Antibody substitutions against prefoldin subunit beta

The target is prefoldin subunit beta from Pyrobaculum calidifontis: MAQVPPSLQDLANRYNQAQAQLQSVLLRKQQYEAELREVDKAISEIEKLPQDAKIFKSVGNFLVQQSRDAALQELKDRKELLELHVKTLAKQESMLREQLEKLKEELNKELAKLRGGQEAAKGGG

The starting antibody Fv has these heavy and light chains: VH: QVQLVQSGAEVKKPGSSVKVSCKASGGIDDFASIHWVRQAPGQGLEWMGEIRIFTGRTDYNQRFKGRVTITADESTSTAYMELSSLRSEDTAVYYCARSSIDTGPGAFDIWGQGTLVTVSS VL: DIVMTQTPLSLSVTPGQPASISCRSSQSLLSLFGTNRLHWYLQKPGQSPQLLIYEGSNRFSGVPDRFSGSGSGTDFTLKISRVEAEDVGVYYCMQSILNPYTFGQGTKLEIK

The two are predicted to dock like this:
Amino acid sequence: MAQVPPSLQDLANRYNQAQAQLQSVLLRKQQYEAELREVDKAISEIEKLPQDAKIFKSVGNFLVQQSRDAALQELKDRKELLELHVKTLAKQESMLREQLEKLKEELNKELAKLRGGQEAAKGGG
Amino acid sequence: QVQLVQSGAEVKKPGSSVKVSCKASGGIDDFASIHWVRQAPGQGLEWMGEIRIFTGRTDYNQRFKGRVTITADESTSTAYMELSSLRSEDTAVYYCARSSIDTGPGAFDIWGQGTLVTVSS
Amino acid sequence: DIVMTQTPLSLSVTPGQPASISCRSSQSLLSLFGTNRLHWYLQKPGQSPQLLIYEGSNRFSGVPDRFSGSGSGTDFTLKISRVEAEDVGVYYCMQSILNPYTFGQGTKLEIK
Repeated sequence: MAQVPPSLQDLANRYNQAQAQLQSVLLRKQQYEAELREVDKAISEIEKLPQDAKIFKSVGNFLVQQSRDAALQELKDRKELLELHVKTLAKQESMLREQLEKLKEELNKELAKLRGGQEAAKGGG
Repeated sequence: QVQLVQSGAEVKKPGSSVKVSCKASGGIDDFASIHWVRQAPGQGLEWMGEIRIFTGRTDYNQRFKGRVTITADESTSTAYMELSSLRSEDTAVYYCARSSIDTGPGAFDIWGQGTLVTVSS
Repeated sequence: DIVMTQTPLSLSVTPGQPASISCRSSQSLLSLFGTNRLHWYLQKPGQSPQLLIYEGSNRFSGVPDRFSGSGSGTDFTLKISRVEAEDVGVYYCMQSILNPYTFGQGTKLEIK
């Protein structure tokens, strides 16, 4: 069982934490992208309707009427919010990937120092 | 945290224009939109329009009939509202306000301090 | 335009007592996504408005839990369980389902 220096253990912990954060960001981004596709489809379908068409939705046991134009405004507002979410998560993804690459480089340097020191001690000894 | 800081009070003559600025002191990365709302002395609140930061798309209250123009400069984190063909009834305090990614469009979670615009001959 | 009607327009409340403000819209504010596009703001004397409740019932960060919002569709209520001196000001509801966004007339809350 090899002794791990505190600095190497810290780097490994930070790498694992960043990897978990990246997985979380990717999952959330995928969920928003899926909803964005559904919203785009709904906009396309509602735009085919006559301007005076009425949209109905369930509220409990009742149907509540909404105009075509109000429904389209809602969907377009939702689309833009989802696009902002995706853009923000894409930025976080990029930052985490860069962080992971830097931590990977630092881990490799610390591992090289450890291997160099261990081999010198064994050869000496 | 993020603050919206508006330009100072202005006195204008009828028929002129005013351009009010609104600077976000923390950047605008999580802004969904910036809105402009005015309040005439002793009166309620009136929504004037918005700019959506991600797309640059604007939507205006038709009551202003093309007199209002809202813009944003992402490099300076500053939004602007220009109201043209000023009338005495345009005397009001003009606020900028944001919707964020967290509260979504339509919920104004941060407001500027307001800019008094006085229109008099 | 969607008309937002608040009642009462003025309240005078003894500190520690509850207060209730009604907001009614001329059209449903319930979105296709099941959220109500109705928001409550407080404008304290000499200040900018501040968000209290968004989407009908969600308390904004930092707002005391004595504030609550309820209702759906066209009828909404803001409740303050125990009014404090710092709650004075004008309360506005606002809809964000249809351009132009519109506010209620405001309800002025005063301490007796």

The target site combines a helical stretch from D69 to K87 with strand residues K57, V59 and V64 to S67. The helical part mixes acidic side chains, including E74, D77 and E80, with nonpolar ones such as A70, A71, L81 and L84.

Every structure and binding outcome here is computed, not measured. Numbering is sequential along each chain. Antibody residues are marked heavy or light, and all others are the target's. Each variant is made from and compared with the incumbent, the best design so far.

What does F to R at heavy position 54 do? The starting design has no reliable placement on the target, so this phenylalanine's contacts are unknown. Predicted binding stays equally poor. The arginine variant cannot be placed reliably either, and the starting design remains the incumbent.

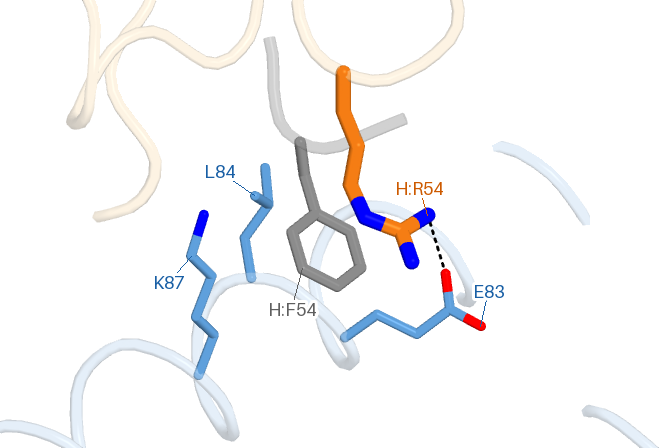
F to R at heavy position 54, with the old side chain gray, the new one orange, and target E83, L84 and K87 blue. Throughout, dashed lines are the polar contacts of just the one model drawn; the text follows the consensus of the predictions, so the two can differ.

How does F to E at light position 33, in CDR-L1, fare? This phenylalanine also has no dependable contacts. Predicted affinity rises sharply, and the variant becomes the incumbent. Light E33 makes a backbone hydrogen bond with E74, although their negative charges lie close together. That bond does not require glutamate, so the gain may come from putting a polar group where there was a wholly nonpolar ring.

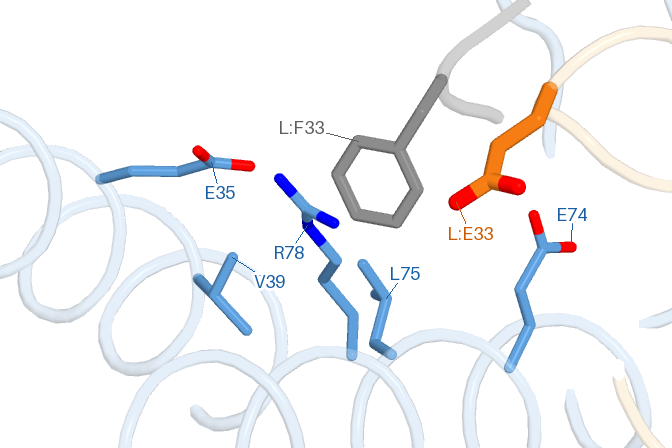
F to E at light position 33, with target E74, L75 and R78.

What follows from N to T at light position 99, in CDR-L3, where asparagine has a backbone hydrogen bond with Q73? The variant is predicted to bind more tightly and is carried forward. Threonine keeps that bond, adds a further hydrogen bond and rests against Q73. Light L98 also gains contact with Q73, while heavy R57 loses its packing against E80. Threonine's hydroxyl and methyl groups probably let it bond and pack at once.

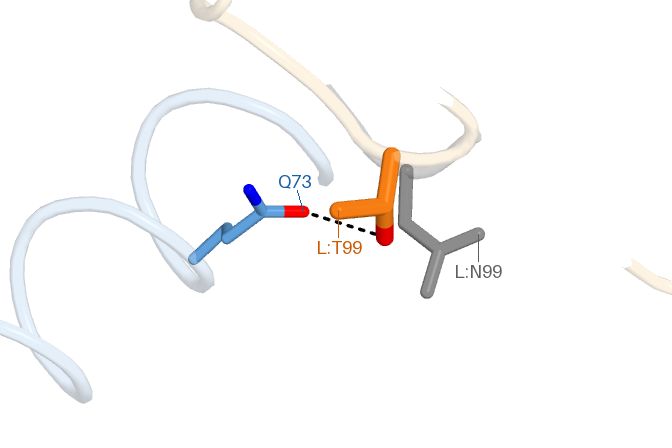
N to T at light position 99, with target Q73.

Light L98 lies against D69, A70 and Q73, so what does L to R at position 98 do? Predicted affinity falls steeply, and the leucine stays. No trustworthy pose emerges. A long, charged side chain may fit poorly against the small, nonpolar A70, even with acidic D69 nearby.

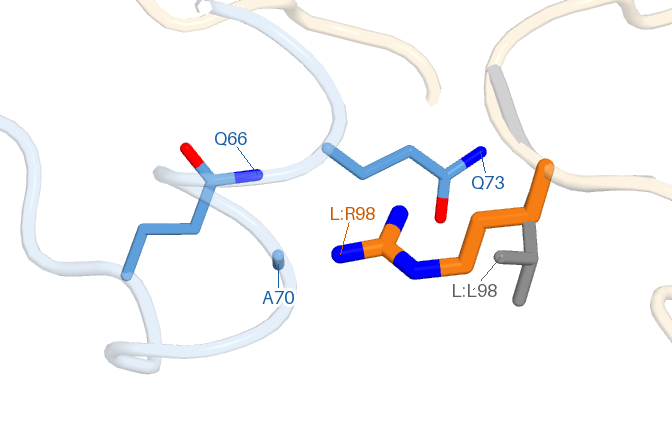
L to R at light position 98, with the old binder overlaid on the new pose beside target Q66, A70 and Q73.

What about E to Y at light position 33, where glutamate has a backbone bond with the like-charged E74? Predicted affinity is about the same, so glutamate is retained. Tyrosine trades that bond for packing against K57, E74 and R78. Light S31 bonds to E74, heavy R52 meets D77 and heavy R57 meets E80, while light L98 leaves D69. These changes may balance, and tyrosine's hydroxyl may supply the polarity that phenylalanine lacks.

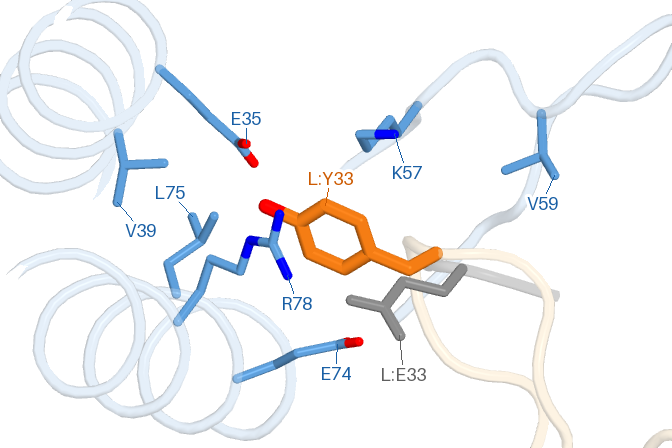
E to Y at light position 33, with target K57, E74 and R78.

How does L to H at light position 98 compare, given leucine's contacts with D69, A70 and Q73? The substitution is predicted to destabilize the complex greatly and is dropped. The antibody's placement becomes uncertain, perhaps because a flat, polar ring cannot reproduce leucine's fit.

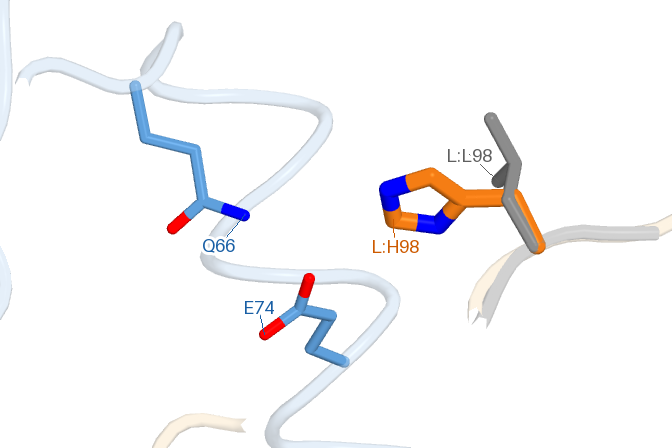
L to H at light position 98, with the old binder overlaid on the new pose beside target Q66 and E74.

Light I97 only grazes Q66, A70 and Q73, so what comes of I to Q at position 97? This variant is predicted to bind much more weakly and is set aside. Glutamine hydrogen bonds to Q66, heavy R52 and T55 gain contacts with E80, and heavy I101 reaches L84. However, heavy F31 loses L81, L84 and H85. The new polar contact may shift the antibody at the expense of that largely nonpolar packing.

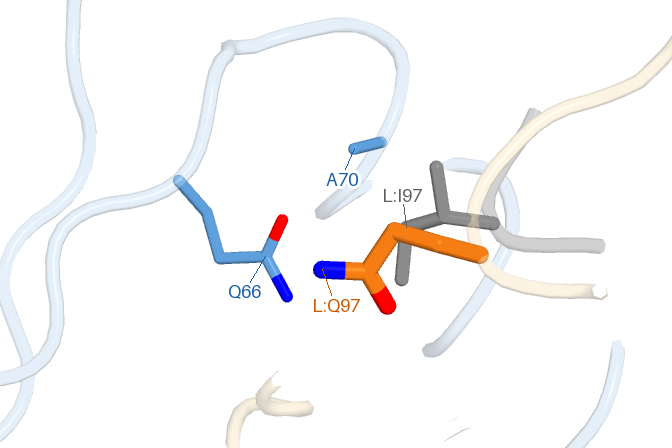
I to Q at light position 97, with target Q66 and A70.

What if the same lightly engaged isoleucine changes instead, I to L at light position 97? Predicted affinity falls, and the incumbent stands. Leucine settles against A70 and light L32 reaches Q66, but packing is lost between light L98 and A70 and between light T99 and Q73. The different branching seems to displace its loop neighbors.

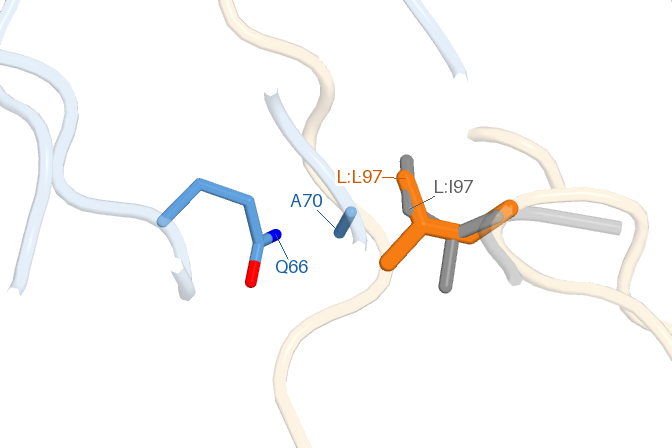
I to L at light position 97, with target Q66 and A70.

What is the effect of L to Y at light position 32? Leucine nestles among K57, A71 and E74, with a backbone hydrogen bond to E74. The substitution is predicted to diminish binding severely and is not kept. With no dependable pose, one can only infer that the larger ring suits this space poorly.

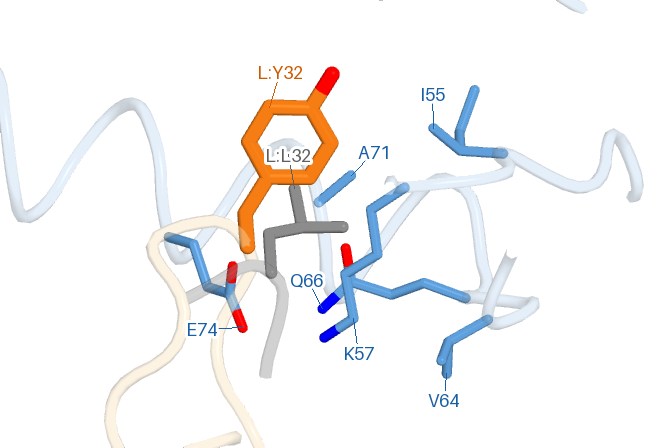
L to Y at light position 32, with target K57, V64, A71 and E74.

What happens with G to A at light position 56, a CDR-L2 residue with no consistent target contact? Predicted binding is essentially unchanged, and glycine stays. Alanine makes no lasting contact either. Heavy R52 and R57 gain packing against D77 and E80 respectively, while light L98 loses Q73. A methyl group here appears to matter little.

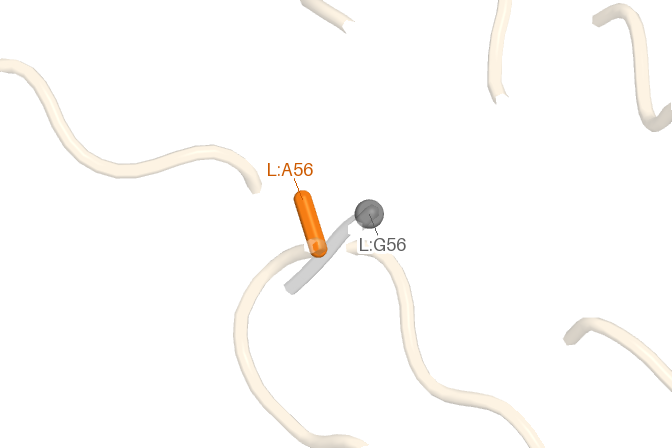
G to A at light position 56, with no target residue near enough to draw.

How does T serve in L to T at light position 98, replacing the leucine against D69, A70 and Q73? The variant is predicted to bind far more weakly, leaving the incumbent in place. Its pose is unreliable. Threonine is probably too short and polar to cover the same surface.

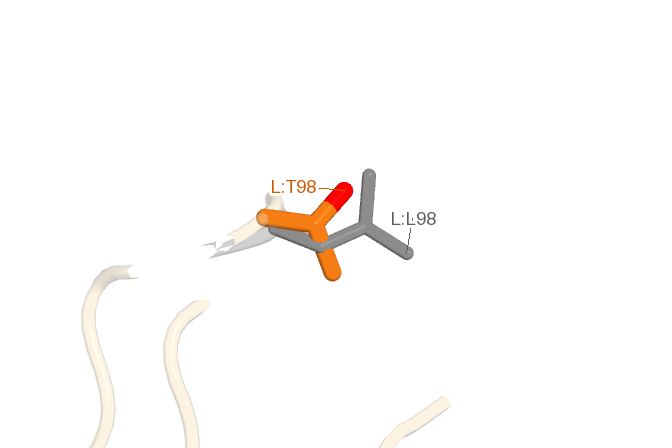
L to T at light position 98, with the old binder overlaid on the new pose and no target residue in range.

What does G to R at heavy position 104 do? This CDR-H3 glycine has no persistent contact with the target. The substitution is predicted to stabilize the complex, giving a new incumbent. Arginine makes no steady contact itself, but heavy R52 now packs against D77 and heavy D102 against L81. Direct contacts do not explain the gain; altered loop shape or longer-range attraction to the acidic helix might.

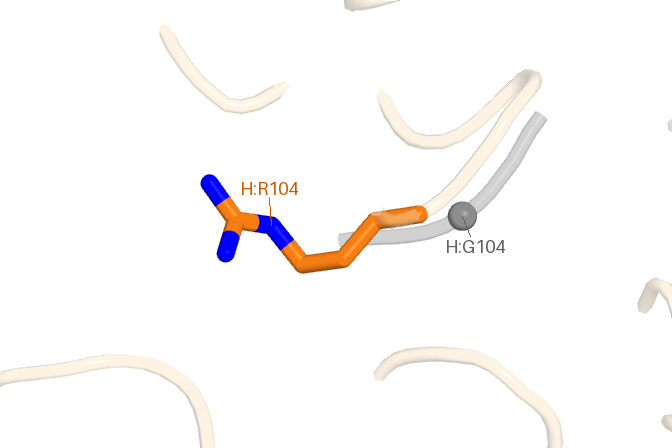
G to R at heavy position 104, with no target residue near enough to draw.

With heavy R104 present, how does I to L at light position 97 fare? Isoleucine now brushes Q66, A70, Q73 and E74. Predicted affinity holds roughly level, and isoleucine remains. Leucine again takes A70 from light L98, and light R37 loses its salt bridge with E74. A new hydrogen bond from light Q27 to Q66 may compensate.

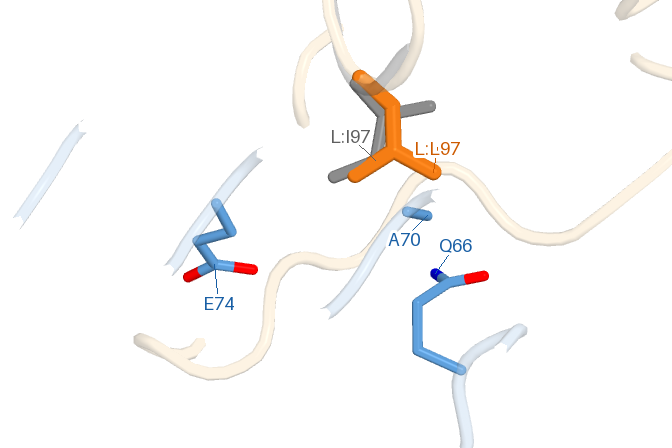
I to L at light position 97, with target Q66, A70 and E74.

In this background, what does L to H at light position 98 do? Leucine still touches D69, A70 and Q73. Predicted affinity falls a long way, and the variant is discarded. Histidine bonds to Q66 and lies against A70 and E74. The heavy chain gains contacts with E80, L84 and H85, but heavy R52 loses packing against D77, light S28 its backbone bond with Q66, and light L30 its contact with V64. Histidine seems to draw the interface into a less favorable arrangement.

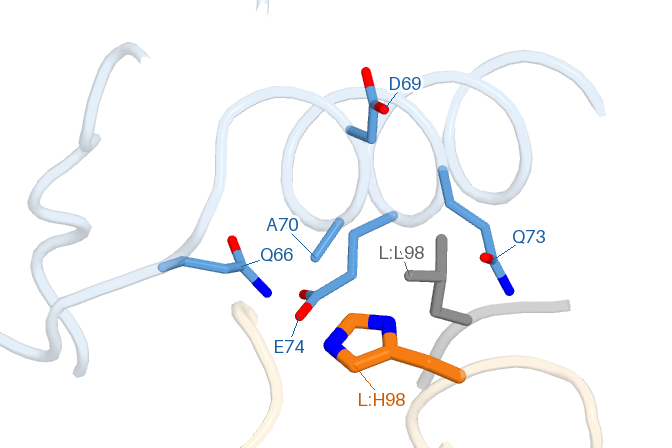
L to H at light position 98, with target Q66, D69, A70, Q73 and E74.

What results from L to N at light position 32, where leucine contacts K57, A71 and E74? The substitution is predicted to diminish binding greatly, so leucine is kept. Asparagine hydrogen bonds to K57 and preserves the E74 contacts, but misses A71. Light L30 and I97 gain contacts, while heavy R52 loses packing against D77, heavy R57 its salt bridge with D77, and light S28 its bond with Q66. New hydrogen bonds apparently cannot replace leucine's nonpolar fit.

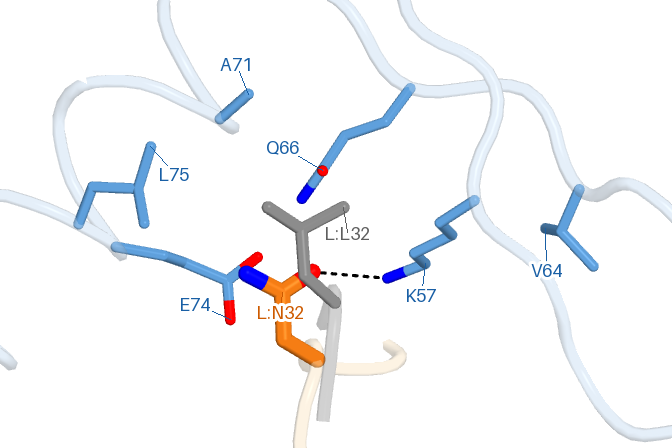
L to N at light position 32, with target K57, Q66, A71 and E74.

The best design overall carries light E33, light T99 and heavy R104: VH: QVQLVQSGAEVKKPGSSVKVSCKASGGIDDFASIHWVRQAPGQGLEWMGEIRIFTGRTDYNQRFKGRVTITADESTSTAYMELSSLRSEDTAVYYCARSSIDTRPGAFDIWGQGTLVTVSS VL: DIVMTQTPLSLSVTPGQPASISCRSSQSLLSLEGTNRLHWYLQKPGQSPQLLIYEGSNRFSGVPDRFSGSGSGTDFTLKISRVEAEDVGVYYCMQSILTPYTFGQGTKLEIK

It is predicted to bind far more tightly than the start, with moderate confidence in the modelled interface.

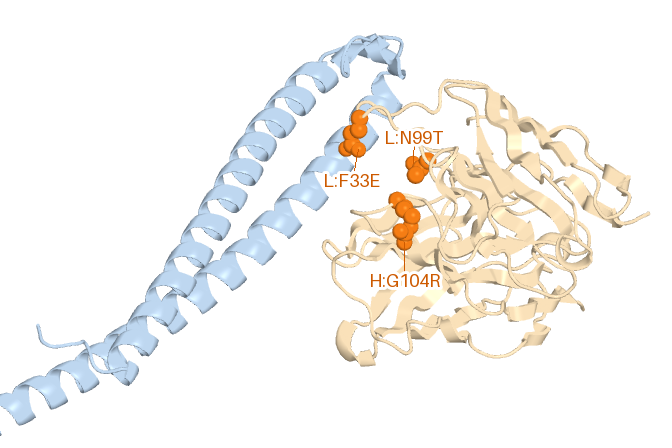
The final complex, with the target pale blue, the antibody pale orange and the substituted side chains as orange spheres.

The predictions favor leucine at light position 32, against K57, A71 and E74, and at light position 98, against D69, A70 and Q73. They prefer threonine at light 99 for bonding and packing with Q73, and glutamate or tyrosine over phenylalanine at light 33. Isoleucine suits light 97, where leucine at best ties, and arginine outperforms glycine at heavy 104 without steady contact.

In the modelled heavy chain, R52 and R57 pair with the target's acidic D77 and E80, and heavy D30 pairs with K87. Heavy F31, F54 and I101 cover the patch around L81 and L84, though these roles rest on modelled contacts alone. The predictions argue against glutamine at light 97 and against trading either light-chain leucine at 32 or 98 for a polar, charged or aromatic side chain, even one that offers a new hydrogen bond.